# Two-helix minibinder against a DUF1877 family protein: reading the interface edit by edit

Target, a DUF1877 family protein from Bacteroidota (possibly one domain of it): MSMIGILLRVTAIELEAFRTDSSLLIEKLNNEEEPNLIDIDKAWAGIIFLIDKQTIYDGPDSILFGRRVIDRKQDLGYGPAYYFIPDQVKESNERILRISEEELRNNYDAKAMMEAEVYPEIWEDEEAGFNYLLSFFKKVQSFYAKASSNNEAIITFLN

Starting binder, a 63-residue minibinder: MRRNRKRIEMLLYLLRMYFKRLMRARERAEESGDEDDIDDFIEALLNFLDRYALFMRAKEEED

In silico complex, binder last:
Amino acid sequence: MSMIGILLRVTAIELEAFRTDSSLLIEKLNNEEEPNLIDIDKAWAGIIFLIDKQTIYDGPDSILFGRRVIDRKQDLGYGPAYYFIPDQVKESNERILRISEEELRNNYDAKAMMEAEVYPEIWEDEEAGFNYLLSFFKKVQSFYAKASSNNEAIITFLN
Amino acid sequence: MRRNRKRIEMLLYLLRMYFKRLMRARERAEESGDEDDIDDFIEALLNFLDRYALFMRAKEEED
Repeated sequence: MSMIGILLRVTAIELEAFRTDSSLLIEKLNNEEEPNLIDIDKAWAGIIFLIDKQTIYDGPDSILFGRRVIDRKQDLGYGPAYYFIPDQVKESNERILRISEEELRNNYDAKAMMEAEVYPEIWEDEEAGFNYLLSFFKKVQSFYAKASSNNEAIITFLN
Repeated sequence: MRRNRKRIEMLLYLLRMYFKRLMRARERAEESGDEDDIDDFIEALLNFLDRYALFMRAKEEED
């Protein structure tokens, strides 16, 4: 139906446990009351474009899609989950902490985003598209700040 | 049926996008020759193959 971006804050100890036995990640994700999980809907590709004017596939270490996976054999819907270790989380937090709403608005470019096929390709309506992305960027920004302050890792995947 | 067709379309989108990521990682490795960039290329290849495997599985279910 659609591809939904999911982020999960975990401790470094939990991360190592999941990397050793990925079934434990499934168990954690099956808990509907998981407090350290956020859903950013279809905003994942658009957020990356607003940050860097690039698609999620242009670099090795995006804030939402990295290169390292928990278990290559584990499919969480649209592939395995990526992870970012606490030092990477802190680095990403420093990157996005400084980005203003004005900067994001200046980076929004409906024509460029449609030409780049930025998922889900709804960007012609600038006001609606930008407000949609801004609301979810703020969620990601807060999530990274929380993870950084707790010296936590982040796990990401598409569902 | 609509759900599987929609899923195949989404997997095709991802496959195309991960292919672009793979090609760019190849270019970086060729330009620099650095071990880190070569490792990134290998990881990009594995990530592309993850989506290829999902696409092939979805196509098998279509029959």

The binder lays two helices on the target. Helix 1 runs past the target's first residues, M1 and M3, and touches Y78, L158, the E117–Y119 loop and the loop from I56 to P60. Its Y13 hydrogen-bonds to the backbone of the target's E117 and Y119, its L14 sits against M3, Y78 and L158, and its R7 forms a salt bridge with D75. Helix 2 faces a basic patch, where the binder's D40, E43 and D50 pair with the target's R67, R68 and R72. So the site is part greasy, part strongly charged.

Everything below, structures and binding effects alike, is a reasonable guess from a predictive model; nothing has been measured.

Each mutant is built on the parent sequence, meaning the best design so far. The parent changes only where I say the edits are carried forward.

## Y13R+Y18A+R28V

As far as binding the target goes, Y13R+Y18A+R28V is predicted to be strongly detrimental. All three positions are on helix 1. In the parent sequence, Y13 touches the target's M3, E117 and Y119 and hydrogen-bonds to the backbone of the last two, Y18 hydrogen-bonds to Y82, and R28 hydrogen-bonds to the backbone of D58. The model can't place the mutant reliably, so there are no new contacts to read. A likely factor is that A18 and V28 have no polar side-chain group to replace those hydrogen bonds.

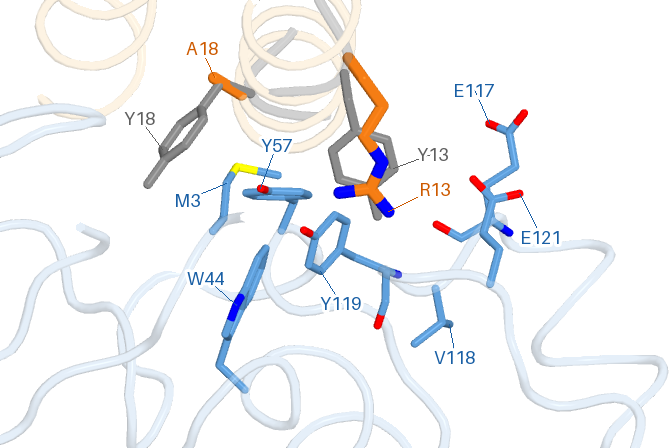
Y13R and Y18A laid onto the earlier design's pose, with the old side chains in gray, the new ones in orange and target residues including M3, E117 and Y119 in blue. Throughout, dashed lines are the polar contacts of just the one model drawn; only those that persist from model to model count as bonds in the text.

## L14W+R16K

Binder with L14W+R16K: a much weaker predicted hit than the parent sequence. On helix 1, L14 nestles against the target's M3, Y78 and L158, while R16 forms a salt bridge with E117. K16 keeps the positive charge, but W14 is far bulkier than leucine. My inference is that the tryptophan is too large for this spot, though the model settles on no trustworthy pose and the two edits aren't separated.

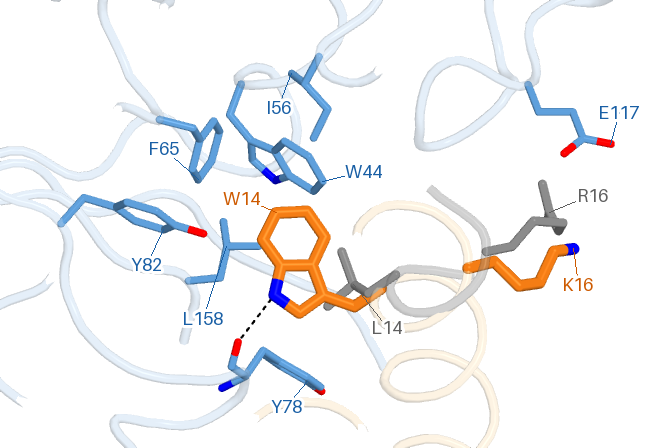
Close-up of L14W and R16K with target residues including Y78, E117 and L158.

## Y18F+D50T

For this binder, Y18F+D50T is predicted to help binding, and both edits are carried forward. On helix 1, F18 gives up the hydrogen bond to the target's Y82 but now lies against both F65 and Y82, and neighboring M17 also reaches F65. On helix 2, T50 loses D50's salt bridge with R72 and keeps contact with P80. R16's bridge to E117 disappears too. The gain probably comes from a nonpolar ring suiting an aromatic neighborhood, but D50T came along, so neither edit can claim the credit.

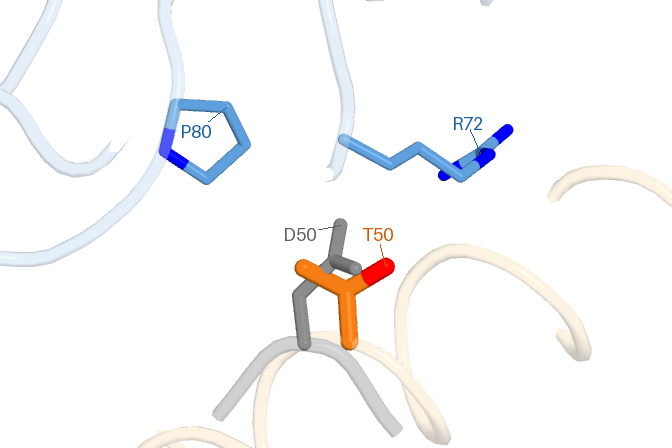
Close-up of D50T with the target's R72 and P80.

## E43D+L46E+L54R

Status of E43D+L46E+L54R: predicted affinity sharply diminished versus the parent sequence. These are all helix 2 positions. E43 bridges to the target's R68 and R72, L46 rests on R72, and L54 touches D75. The mutant has no dependable predicted pose, so the contacts can't say which edit hurts. One possibility is that aspartate, with the same charge as glutamate but a shorter side chain, reaches the arginines less well.

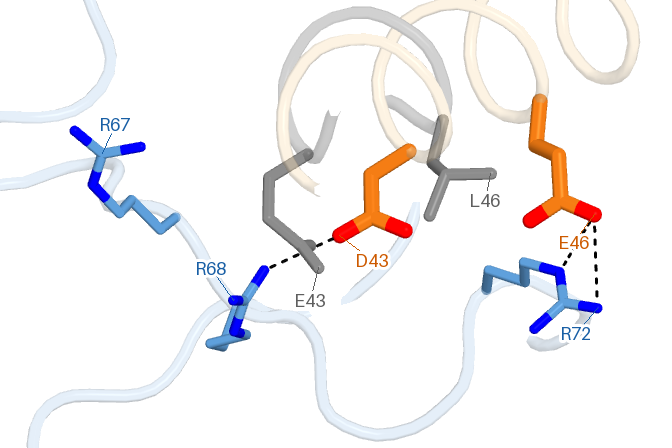
Close-up of E43D and L46E with the target's R67, R68 and R72.

## M17L+R24I

As far as binding the target goes, M17L+R24I is predicted to be neutral, so the parent sequence stays. On helix 1, M17 touches the target's W44, I56, Y57 and F65, and L17 keeps only I56. I24 stays against Y57, just as R24 does. Both new side chains are nonpolar, which presumably suits this greasy stretch well enough to offset the lost contacts.

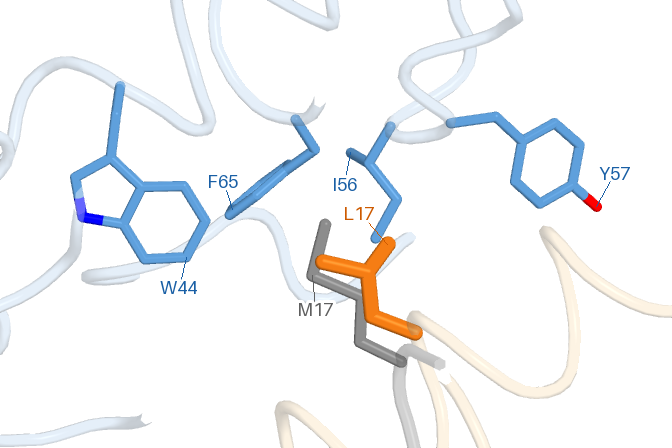
Close-up of M17L with the target's W44, I56, Y57 and F65.

## K20R+D40Y+L54A

Binder with K20R+D40Y+L54A: probably a weaker hit than the parent sequence, by prediction. On helix 1, K20 rests on the target's Y57, while R20 only grazes I56, Y57 and A116. On helix 2, Y40 swaps the salt bridge with R67 for contact with G59, P60 and R67, and A54 loses L54's hold on D75. Alanine's small side chain is a plausible weak point, but the edits aren't isolated and the verdict itself is tentative.

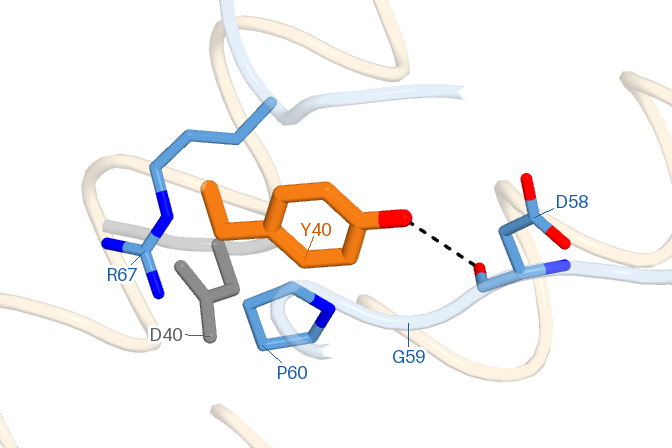
Close-up of D40Y with the target's D58, G59, P60 and R67.

## Y13H+R24Y+D40N

For this binder, Y13H+R24Y+D40N is predicted to hinder binding. H13 still touches the target's E117 and Y119 but loses M3 and both hydrogen bonds to the backbone. Also on helix 1, Y24 moves from Y57 to I56. On helix 2, N40 holds R67 by a hydrogen bond instead of a salt bridge. R16 regains its bridge to E117, yet the mutant still falls behind. Losing Y13's hydrogen bonds is the likeliest cost, though the other edits may contribute.

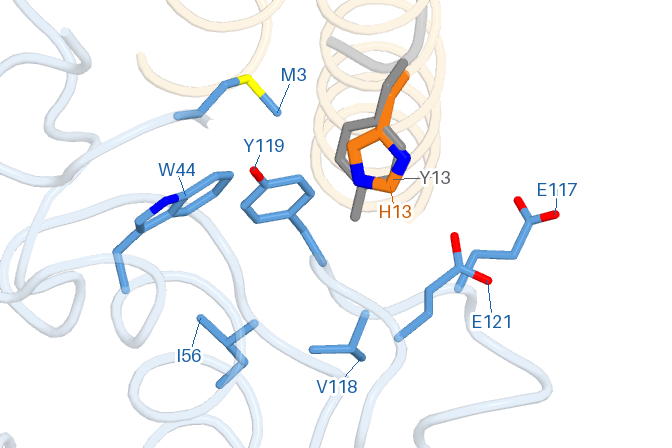
Close-up of Y13H with target residues including M3, E117 and Y119.

## R28I+L46R

Status of R28I+L46R: predicted affinity diminished versus the parent sequence. R28, near the end of helix 1, forms a salt bridge with the target's D58, and I28 finds no lasting partner. On helix 2, R46 remains against R72, as L46 was. That puts two positive charges side by side, which probably costs something. M17 also loses W44 and F65, and F18 loses F65, so the damage isn't confined to the edited positions.

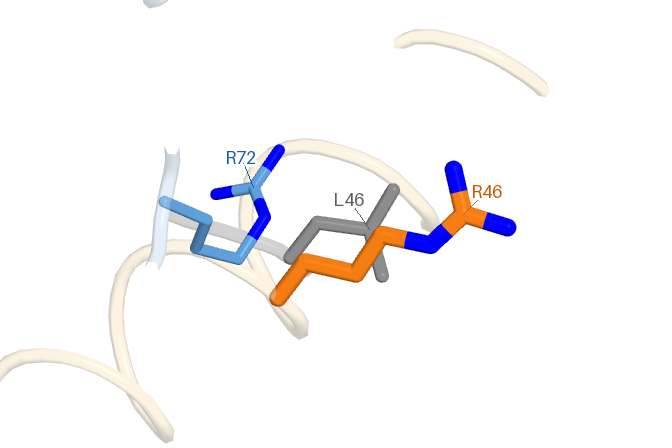
Close-up of L46R with the target's R72.

## M10I+D40S

As far as binding the target goes, M10I+D40S is predicted to be detrimental. On helix 1, I10 keeps all of M10's partners on the target: M1, M3 and Y78. On helix 2, S40 drops the salt bridge with R67 and merely brushes P60. Meanwhile R16 and K20 both gain bridges to E117, and R21 gains a hydrogen bond to the backbone of P60, while M17 loses W44 and F65. The contacts don't clearly explain the result.

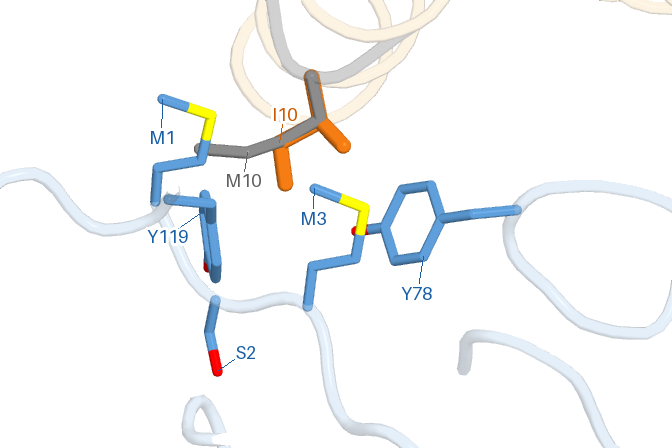
Close-up of M10I with target residues including M1, M3 and Y78.

## E43D+Y52R+L54H

Binder with E43D+Y52R+L54H: a far weaker predicted hit than the parent sequence. On helix 2, D43 makes only slight contact with the target's R67 and R72, where E43 bridges to R68 and R72. H54 is similarly loose beside R72 and D75. Position 52 has no lasting target contact before or after. Aspartate's shorter reach probably matters here, but L54H changes in the same mutant, so the blame is shared.

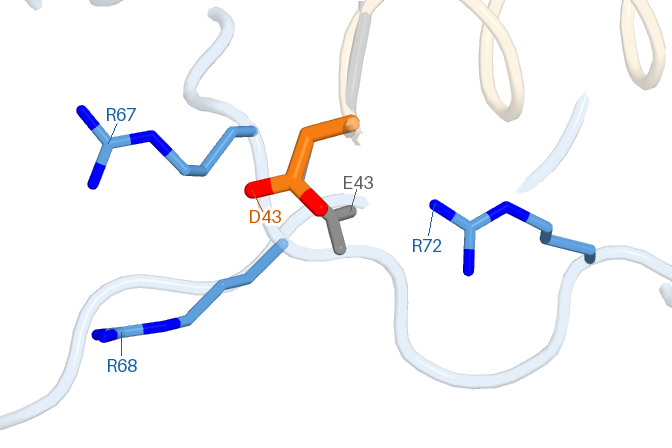
Close-up of E43D with the target's R67, R68 and R72.

## F18Y+R24N

For this binder, F18Y+R24N is predicted to hinder binding. Both edits are on helix 1. Y18 regains the hydrogen bond to the target's Y82 but loses F65. N24 leaves the side of Y57 for hydrogen bonds to that residue's backbone and to D58. R16, R21 and R28 pick up polar contacts as well, while M17 loses W44 and F65. The added hydroxyl probably sits less comfortably near F65 than a plain ring does, although R24N clouds the comparison.

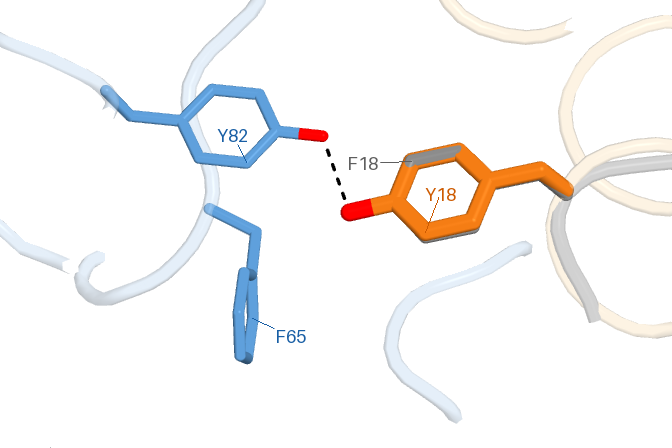
Close-up of F18Y with the target's F65 and Y82.

## D40P+L54R

Status of D40P+L54R: predicted affinity far below that of the parent sequence. On helix 2, P40 still touches the target's R67 but can't form D40's salt bridge. R54 looks busy, with a hydrogen bond to the backbone of Q74 and contact with D75 and G79. Proline is a poor fit inside a helix, so it may disturb helix 2 itself, though L54R could also be at fault.

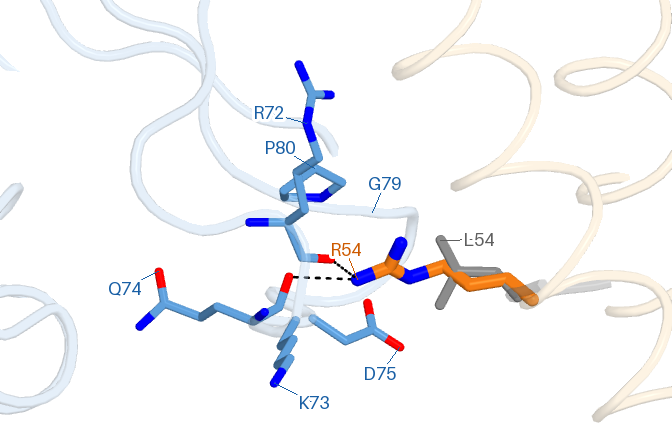
Close-up of L54R with target residues including Q74, D75 and G79.

## E9K+L11F+F18L

As far as binding the target goes, E9K+L11F+F18L is predicted to be detrimental. On helix 1, position 9 has no lasting target contact either way. F11 loses the target's Y78, which L11 touches, and L18 drops F65 and keeps only a faint contact with Y82. Y13, L14 and T50 each lose a contact as well. Leucine is greasy but has no aromatic ring, which may be what F65 and Y82 favor. L11F could be equally responsible.

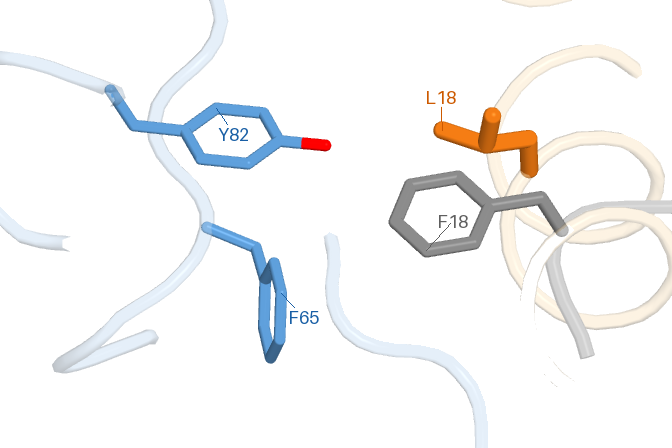
Close-up of F18L with the target's F65 and Y82.

## L46D+R51W

Binder with L46D+R51W: a far weaker predicted hit than the parent sequence. On helix 2, D46 stays in contact with the target's R72 but forms no salt bridge. W51 spreads over Y78, G79 and P80, yet loses R51's hydrogen bond to the backbone of Y78. The broader contact probably doesn't repay that loss. M17 and F18 also lose aromatic partners, and the two edits can't be told apart.

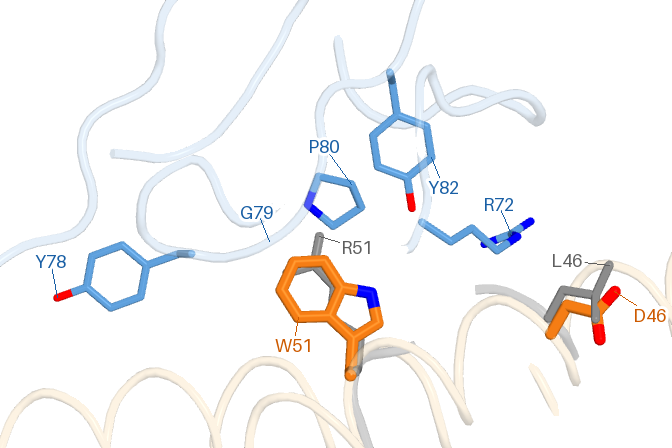
Close-up of R51W and L46D with target residues including R72, Y78 and P80.

## L14V+T50S

For this binder, L14V+T50S is predicted to hinder binding badly. On helix 1, V14 keeps the target's M3 and Y78 but no longer reaches L158. On helix 2, S50 moves from P80 to R72. Valine is smaller than leucine, so it probably fills this greasy spot less completely, but T50S may add to the loss.

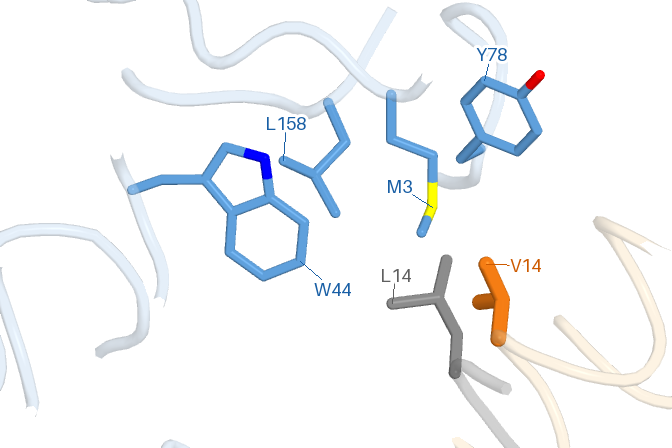
Close-up of L14V with the target's M3, W44, Y78 and L158.

## R7Q+F18R+D40W

Status of R7Q+F18R+D40W: predicted affinity sharply diminished versus the parent sequence, with the whole binder shifting on the target. On helix 1, Q7 loses both the salt bridge with the target's D75 and the hydrogen bond to the backbone of G77. R18 leaves F65 and Y82 to hydrogen-bond with S2 and N159. On helix 2, W40 leaves R67 and only skims the target's D41. Glutamine has no charge to pair with D75, a probable part of the loss.

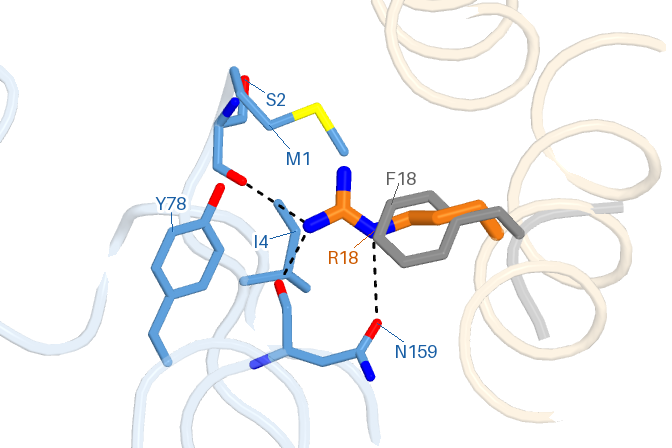
Close-up of F18R, with the old binder laid onto the new pose and target residues including S2, Y78 and N159.

## K6Q+K20E

As far as binding the target goes, K6Q+K20E is predicted to be detrimental. Both edits are on helix 1. Q6 still touches the target's M1, as K6 does, but E20 loses Y57. L11, Y13 and M17 each lose a contact too. A negative charge at position 20 is probably unwelcome near the target's acidic E117, which K20 bridges to in the M10I+D40S mutant. K6Q isn't ruled out.

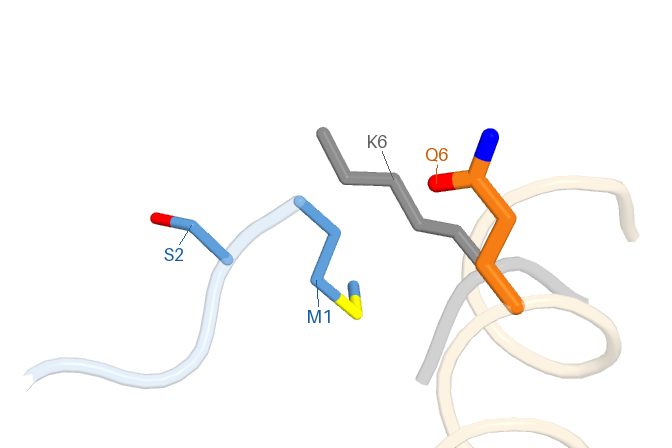
Close-up of K6Q with the target's M1 and S2.

## M10N+D40V+L46E

Binder with M10N+D40V+L46E: a stronger predicted hit than the parent sequence, and all three edits are carried forward. On helix 1, N10 stays against the target's M3 and Y78 and adds hydrogen bonds to Y78 and to the backbone of M1. On helix 2, V40 gives up the salt bridge with R67 for loose contact with G59, P60 and R67, while E46 forms a new one with R72. E43 switches its bridge from R72 to R67. Opposite charges meeting at E46 and R72 probably help, but the edits weren't tested apart.

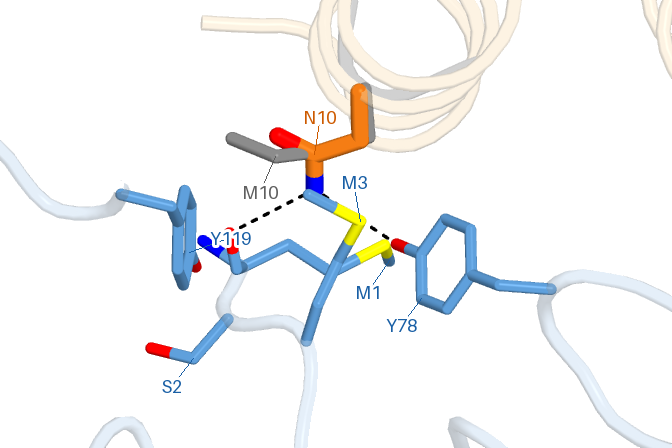
Close-up of M10N with target residues including M1, M3 and Y78.

## The best design

The overall best is the starting binder with M10N+Y18F+D40V+L46E+D50T, and it is predicted to bind far better than the start.

Final binder: MRRNRKRIENLLYLLRMFFKRLMRARERAEESGDEDDIDVFIEALENFLTRYALFMRAKEEED

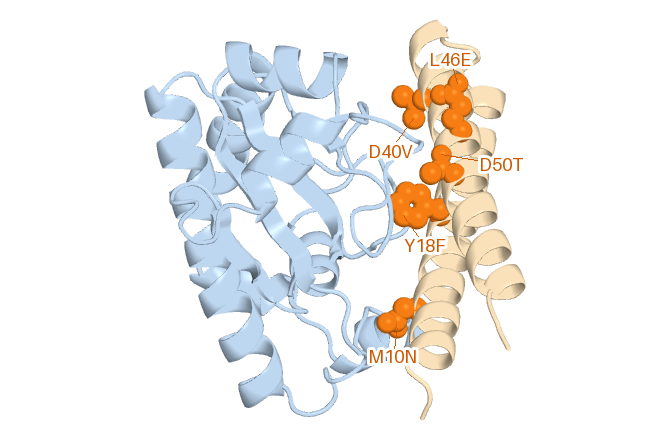
The whole final complex, with the target in pale blue, the binder in pale orange and the side chains that differ from the start as orange spheres.

## What this target wants from a binder

On helix 1, the predictions favor a greasy core with polar anchors around it. Position 14 wants leucine: mutants with larger tryptophan or smaller valine both fall far behind. Position 18 wants phenylalanine beside the target's F65 and Y82, since tyrosine, leucine and arginine all appear in weaker mutants. Position 17 should be nonpolar, and leucine seems tolerable there. Y13 is worth keeping for its hydrogen bonds to the E117 and Y119 backbone, as is R7 for D75. Asparagine looks good at position 10, and an arginine at 28 can pair with D58.

Helix 2 should bring negative charge to R67 and R72. Glutamate at 43 looks safer than aspartate. Glutamate at 46 appears in the best design but also in a failed mutant, so its value may depend on its neighbors. Leucine at 54 and arginine at 51 are best left alone. Position 40 is harder to read: its salt bridge with R67 is evidently dispensable, since valine sits in the best design, yet every other replacement there comes in a mutant predicted to be weaker.

What to avoid, by these predictions, is positive charge at 46 facing R72, negative charge at 20, proline within helix 2, and trading a well-fitted side chain for a bulkier one. Nor should new contacts be taken as proof of progress: R16's bridge to E117 returns in several weaker mutants and is absent from the best design. Most of these edits were tested in company, so these are leanings to check one at a time.